Engineer: The target is an integrase family protein from Gammaproteobacteria: MAKSAYPTGVENHGGTLRIWFIYKGSRVRESLGVPDTPKNRKVAGELRASVCFSIKTGSFNYAAQFPDSPNLKRFGMESKEITVLELAE

The starting nanobody, numbered sequentially rather than by an antibody scheme, is: EVQLVESGGGLVQPGRSLTLSCAASGFTVSDNVVGWYRQAPGKQRELVAAIEDEETYYIDSVRGRFTISRDNAKNSIYLQMNSLRPEDTALYYCARIEYSLSLFRFVFYWGQGTQVTVSS

A model of the two together, with the target as the first chain:
Amino acid sequence: MAKSAYPTGVENHGGTLRIWFIYKGSRVRESLGVPDTPKNRKVAGELRASVCFSIKTGSFNYAAQFPDSPNLKRFGMESKEITVLELAE
Amino acid sequence: EVQLVESGGGLVQPGRSLTLSCAASGFTVSDNVVGWYRQAPGKQRELVAAIEDEETYYIDSVRGRFTISRDNAKNSIYLQMNSLRPEDTALYYCARIEYSLSLFRFVFYWGQGTQVTVSS
Repeated sequence: MAKSAYPTGVENHGGTLRIWFIYKGSRVRESLGVPDTPKNRKVAGELRASVCFSIKTGSFNYAAQFPDSPNLKRFGMESKEITVLELAE
Repeated sequence: EVQLVESGGGLVQPGRSLTLSCAASGFTVSDNVVGWYRQAPGKQRELVAAIEDEETYYIDSVRGRFTISRDNAKNSIYLQMNSLRPEDTALYYCARIEYSLSLFRFVFYWGQGTQVTVSS
């Protein structure tokens, strides 16, 4: 391809990078909000690998890793809408 | 202590231009991923443009109208906004994006924002 391939589980969504991974049997997606640069693709891949490893070993803390994620509500974690309201304000 | 100070916002008519400026301190803009984000009322903050090394990145809605640039001597970045539209109305933030190995996540450093209002 003309540009470097994306690392496993890393994709461009709307101009910024997003990762996907399996969590509790389902595919989940987390927007990173960062520009799609070669450095950020590589780092996103490393972040994704770290998340997957932590899930496999039982040490993954979703809210610590993705404190602003809408998925926190989906998984019954810190479902405060603070992040959305703070960004709107 | 990282600081980003935006300026150059204002009220302009559709079709006009503005130049936003961001003076950075506490880090070197040429060694970092830096860019502009915007937040309209009731919406999430979204990427507008970014620069890393010699490469620039834009979201589709501004491509061809906005130009990001960097002045390494002044440790500053700029956003030239042409052909402004009402939907460009937002609070514009200068940002530094860093990946923290100790937190294993991207960390954003924001300025306080400069308001751009495009209205007839």

Analyst: Every structure and outcome here comes from a computed prediction of the interface, not from measurement.

Engineer: What do Y57->M in the binder's CDR2 and F106->L in its CDR3 do together?

Analyst: They score far below the start. Originally, Y57 rests against target D36 and T37, while F106 fills a largely nonpolar patch formed by target L32, V34, N40 and V43. The variant has no reliably predicted placement. Leucine may be too small for that patch, but either replacement could be responsible.

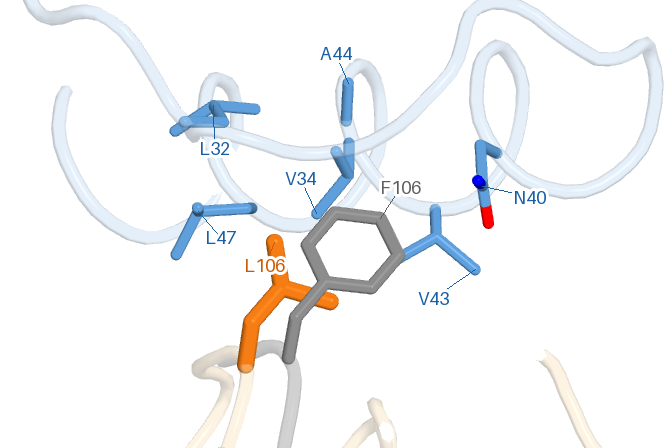
F106->L is shown near target L32, V34, N40 and V43, with the old side chain gray, the new one orange and target residues blue. In every panel, a dashed line is a polar contact in that particular model; a bond that most other predictions lack is treated as absent in the text.

Engineer: What about F106->R alone?

Analyst: It is computed to be strongly unfavorable, and the binder's placement is again uncertain. Putting a charge where the ring meets the target's leucine and valines is probably costly.

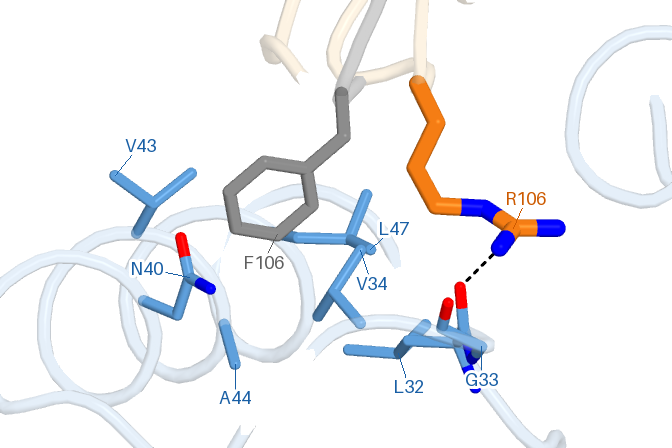
F106->R is shown with target L32, V34, N40 and V43.

Engineer: And Y57->H?

Analyst: It scores about level, so the start remains the working design. The smaller ring keeps contact with target T37 but loses D36, suggesting that the D36 contact matters little here.

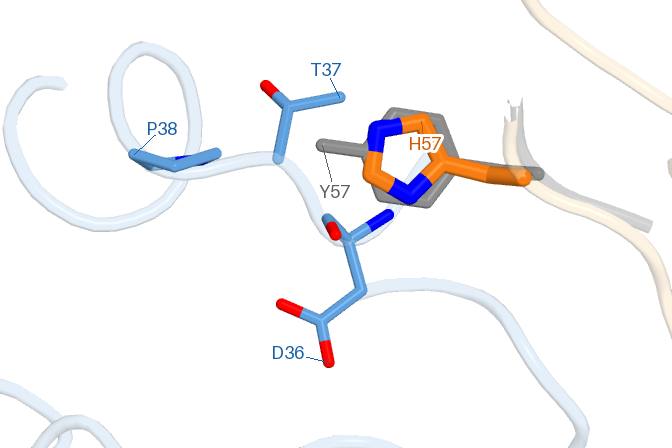
Y57->H appears beside target D36, T37 and P38.

Engineer: How does Y57->Q fare with F106->W?

Analyst: The pair scores above the start and becomes the working design. Q57 retains only target T37, and binder Y99 loses target L47. W106 keeps all of phenylalanine's partners and also reaches A44 in the target helix. A larger aromatic face plausibly fills the patch better, though this step cannot separate the replacements.

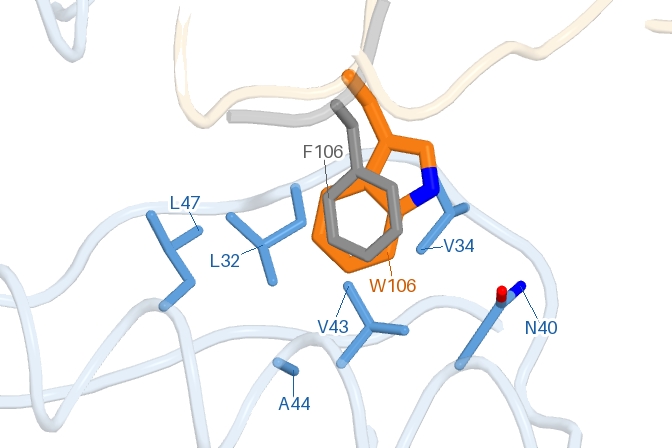
F106->W is drawn among target L32, V34, N40, V43 and A44.

Engineer: What happens with Y99->N and L103->I in CDR3?

Analyst: They score below the working design. N99 still meets target V43, while I103 loses leucine's glancing contact with target Q65. Binder F104 gains target L47, and binder F108 leaves target G33. Small, polar asparagine may cover the valine less well than a ring, but its share is unclear.

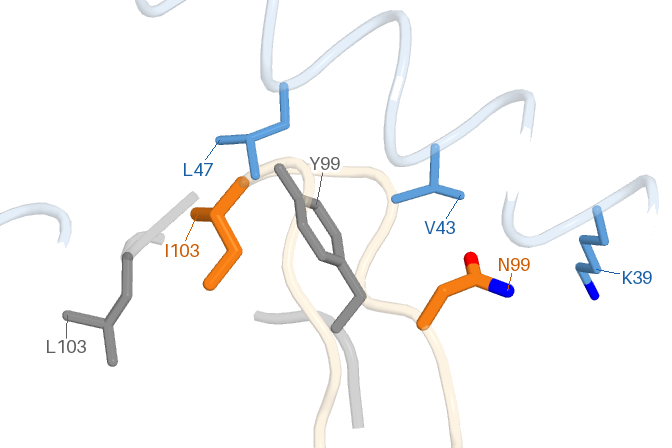
Y99->N and L103->I are shown with target K39, V43 and L47.

Engineer: And F104->I with R105->K, further along that loop?

Analyst: That combination is computed to be unfavorable. Position 104 keeps its hydrogen bond to target Q65, which uses the binder's backbone. R105, however, hydrogen-bonds to the backbone of target A64 and lies against P67, and lysine does neither. Binder F108 also loses target G33 and V34. Positive charge alone seems unable to reproduce the contacts of arginine's broad, flat tip.

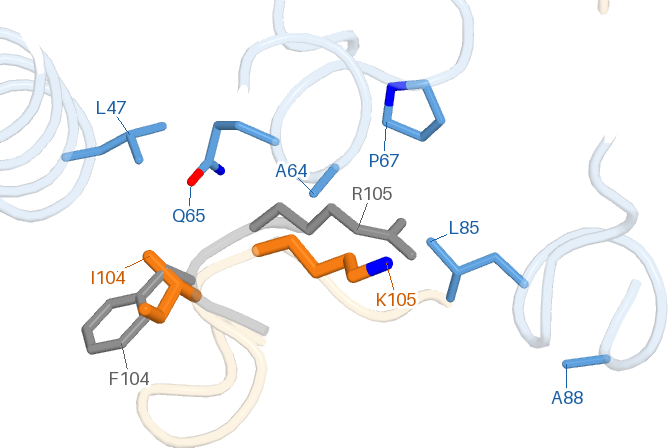
R105->K and F104->I appear with target L47, A64, Q65 and P67.

Engineer: What does F108->R do in CDR3?

Analyst: It scores far below the working design. Phenylalanine lies over target G33 and V34, whereas arginine hydrogen-bonds to the backbone of target L32 and G33. Binder D60 gains a backbone hydrogen bond with target G14, while R105 loses target P67. The new bonds apparently cannot repay the lost packing and the cost of drawing a charge out of water.

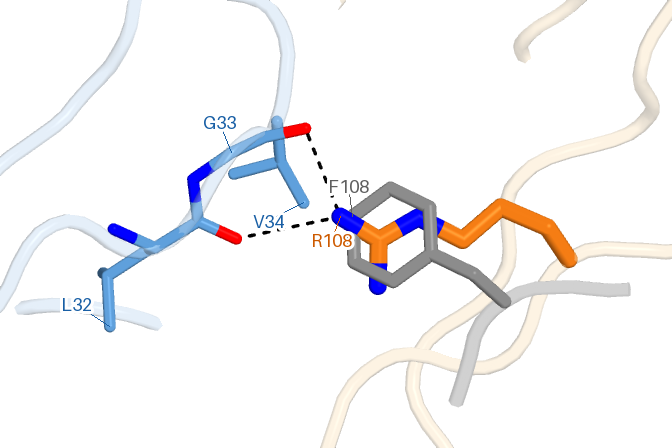
F108->R is drawn beside target L32, G33 and V34.

Engineer: How about A50->T in CDR2?

Analyst: This replacement is computed to be strongly favorable and joins the working design. Both side chains sit against target P35, while binder I97 loses P35 and F108 loses target V34. Threonine's modest extra bulk may fit the proline more snugly, but the contacts alone do not explain so large a gain.

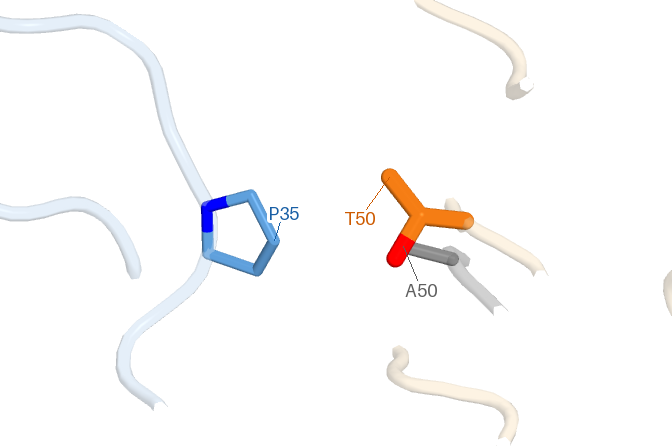
A50->T is shown next to target P35.

Engineer: What comes of Q57->Y with F108->Q?

Analyst: The result scores far below the working design. Q57 touches target P35 and T37; tyrosine instead lies along G15, P35 and D36, hydrogen-bonding to the G15 and D36 backbones. Q108 only brushes the target loop where phenylalanine covers G33. Given the arginine result at 108, losing that ring is the likelier cause.

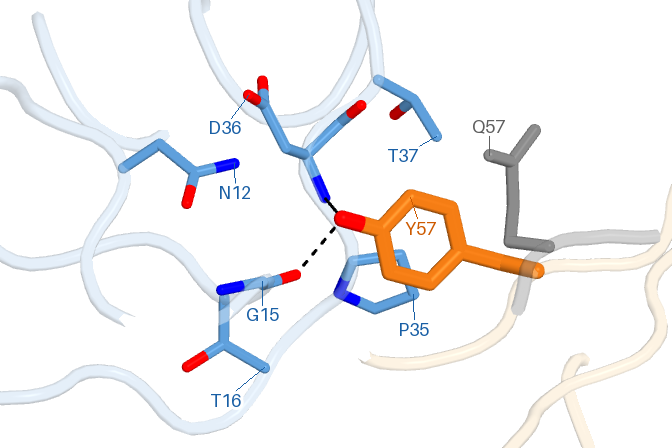
Q57->Y appears with target G15, P35, D36 and T37.

Engineer: And T50->F together with R105->F?

Analyst: They are computed to be strongly unfavorable. F50 reaches target T37 as well as P35, but binder Q57 loses both, and binder E52 loses its salt bridge to target K39. F105 trades target A64 and P67 for L32 and L47. Despite gains elsewhere, including a W106 hydrogen bond to target N40, crowding in CDR2 or the missing arginine could account for the drop.

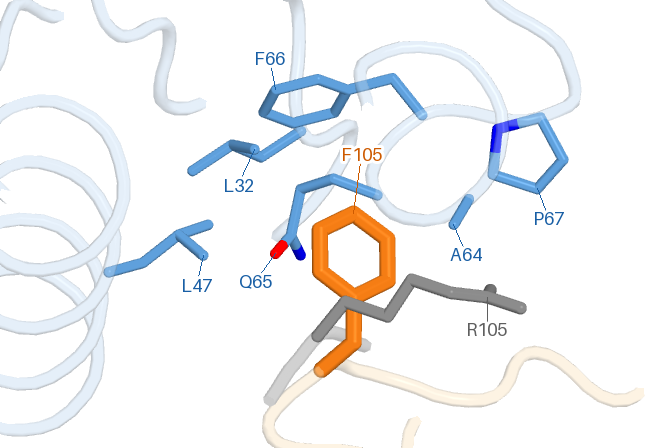
R105->F is shown with target L32, L47, A64 and P67.

Engineer: What about E52->R in CDR2?

Analyst: It scores far below the working design. Glutamate forms a salt bridge with target K39. Arginine still touches that lysine but brings a like charge close to it, so attraction probably turns into repulsion.

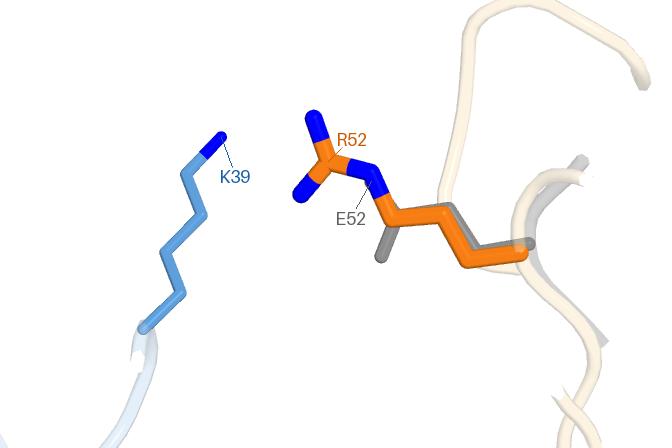
E52->R is drawn beside target K39.

Engineer: How does I97->V in CDR3 compare?

Analyst: It is computed to be roughly neutral, and I97 stays. Either side chain only grazes target V34, which may be why trimming a carbon changes little.

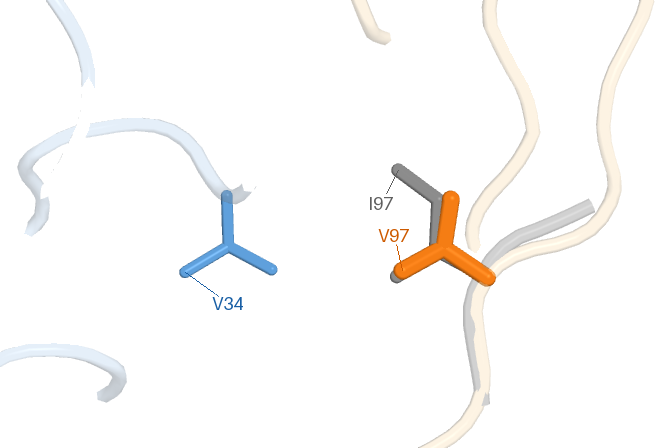
I97->V appears next to target V34.

Engineer: What if Y99->N is paired with R105->Q?

Analyst: That step scores below the working design. N99 keeps target V43, but Q105 gives up target A64 and P67 and merely skims V43. Binder F104 loses its bond to target Q65, and W106 loses target L47. New hydrogen bonds from binder Q44 and D60 to the target backbone apparently do not compensate. Neither replacement can be blamed individually.

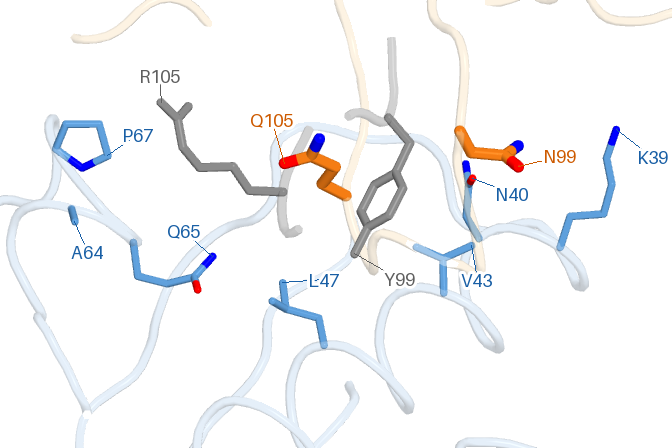
R105->Q and Y99->N are shown with target V43, A64, Q65 and P67.

Engineer: And W106->I alone?

Analyst: It is computed to be strongly unfavorable. Isoleucine retains target L32, V34, V43 and L47 but misses N40 and A44. Binder Y99 picks up target V34 and N40, while R105 loses target P67. Being hydrophobic seems insufficient here; the patch appears to need a broad ring.

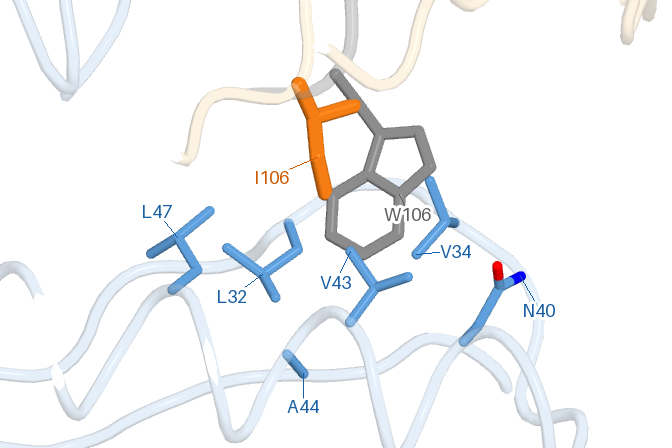
W106->I is drawn among target L32, V34, N40, V43, A44 and L47.

Engineer: What do Q57->Y and Y99->F give?

Analyst: They score above the working design, and both are carried forward. Y57 keeps target P35, exchanges T37 for D36 and hydrogen-bonds to the backbone of target G15. F99 meets target V43 just as tyrosine does, so that contact needs no hydroxyl. The gain could reflect the new bond, a less polar ring beside the valine, or both.

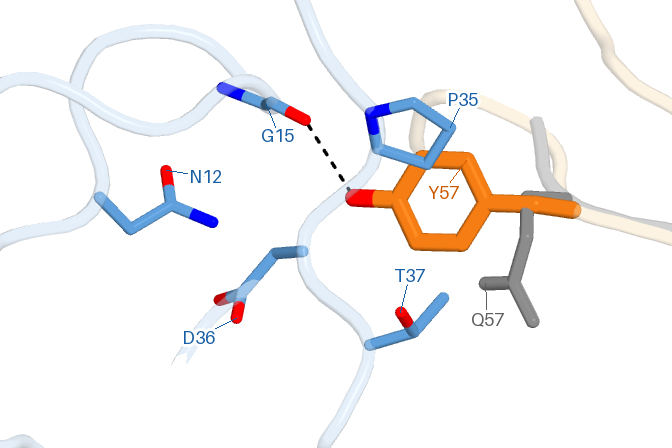
Q57->Y is shown near target G15, P35, D36 and T37.

Engineer: How about Y57->I with F108->S?

Analyst: Together they score far below the working design. I57 holds target P35 but loses D36 and the G15 bond, and S108 leaves target G33 without finding a stable partner. Binder Q44 and D60 again gain backbone partners on the target, which seemingly cannot offset removing both rings.

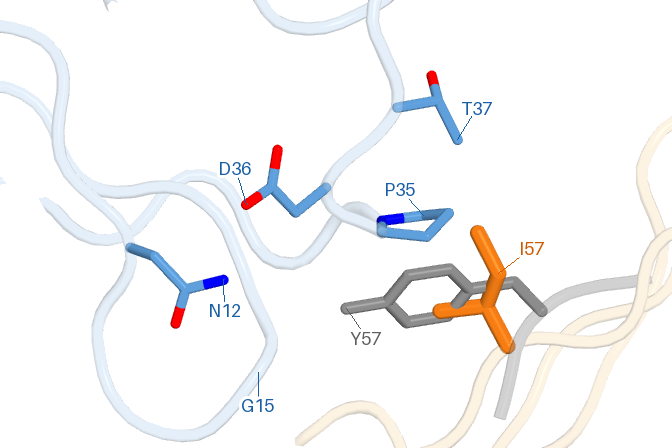
Y57->I appears with target G15, P35 and D36.

Engineer: And I59->P in CDR2 with R105->Q?

Analyst: The pair is computed to be unfavorable. I59 only brushes target G14 and G15, and proline brushes just G15. Q105 loses the bond to target A64 and the contact with P67, keeping a faint touch on Q65. That loss fits the other replacements at 105, although proline could also strain the binder's backbone.

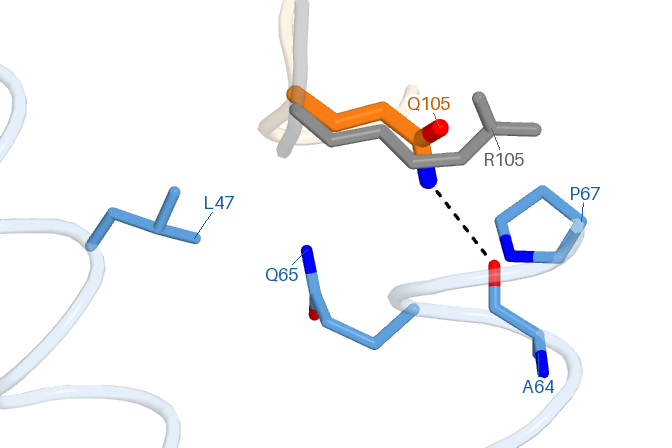
R105->Q is drawn with target L47, A64, Q65 and P67.

Engineer: Which design ranks highest overall?

Analyst: The one carrying A50->T, Y99->F and F106->W, with position 57 back at tyrosine. It scores far above the start, and its interface is predicted with confidence: EVQLVESGGGLVQPGRSLTLSCAASGFTVSDNVVGWYRQAPGKQRELVATIEDEETYYIDSVRGRFTISRDNAKNSIYLQMNSLRPEDTALYYCARIEFSLSLFRWVFYWGQGTQVTVSS

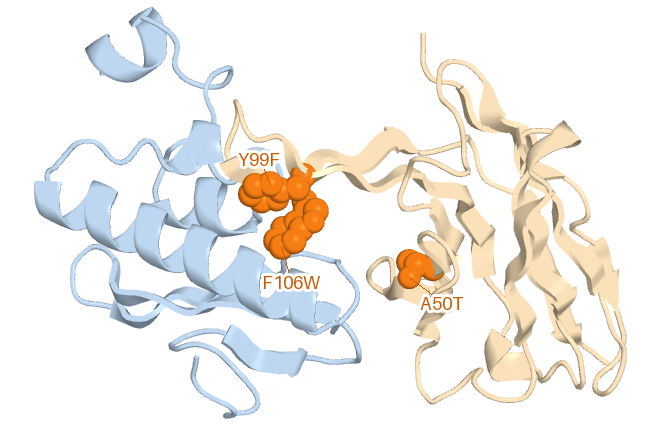
The whole final complex is shown with the target pale blue, the binder pale orange and side chains that differ from the start as orange spheres.

Engineer: What does this target want from a binder?

Analyst: The predictions favor aromatic CDR3 side chains over the target's L32 to V34 loop and neighboring helix: tryptophan at 106 in the nonpolar patch, phenylalanine at 108 over G33, and a ring at 99 against V43. Binder F104 lies along target E46, L47 and S50, with its backbone bonded to Q65, and arginine at 105 reaches target A64 and P67.

In CDR2, they favor threonine at 50 against target P35, glutamate at 52 opposite K39, and tyrosine at 57 reaching G15. The unvaried framework adds binder Y37, bonded to the backbone of target G33, and binder L47, against target T16 and P35. The preferences at 99, 104 and 105, and tyrosine's advantage at 57, rest on paired replacements and are less certain.

The predictions argue against positive charge at 52, 106 or 108, against smaller nonaromatic side chains at 106 or 108, and tentatively against a bulky ring at 50. Extra hydrogen bonds do not appear to make up for lost aromatic packing.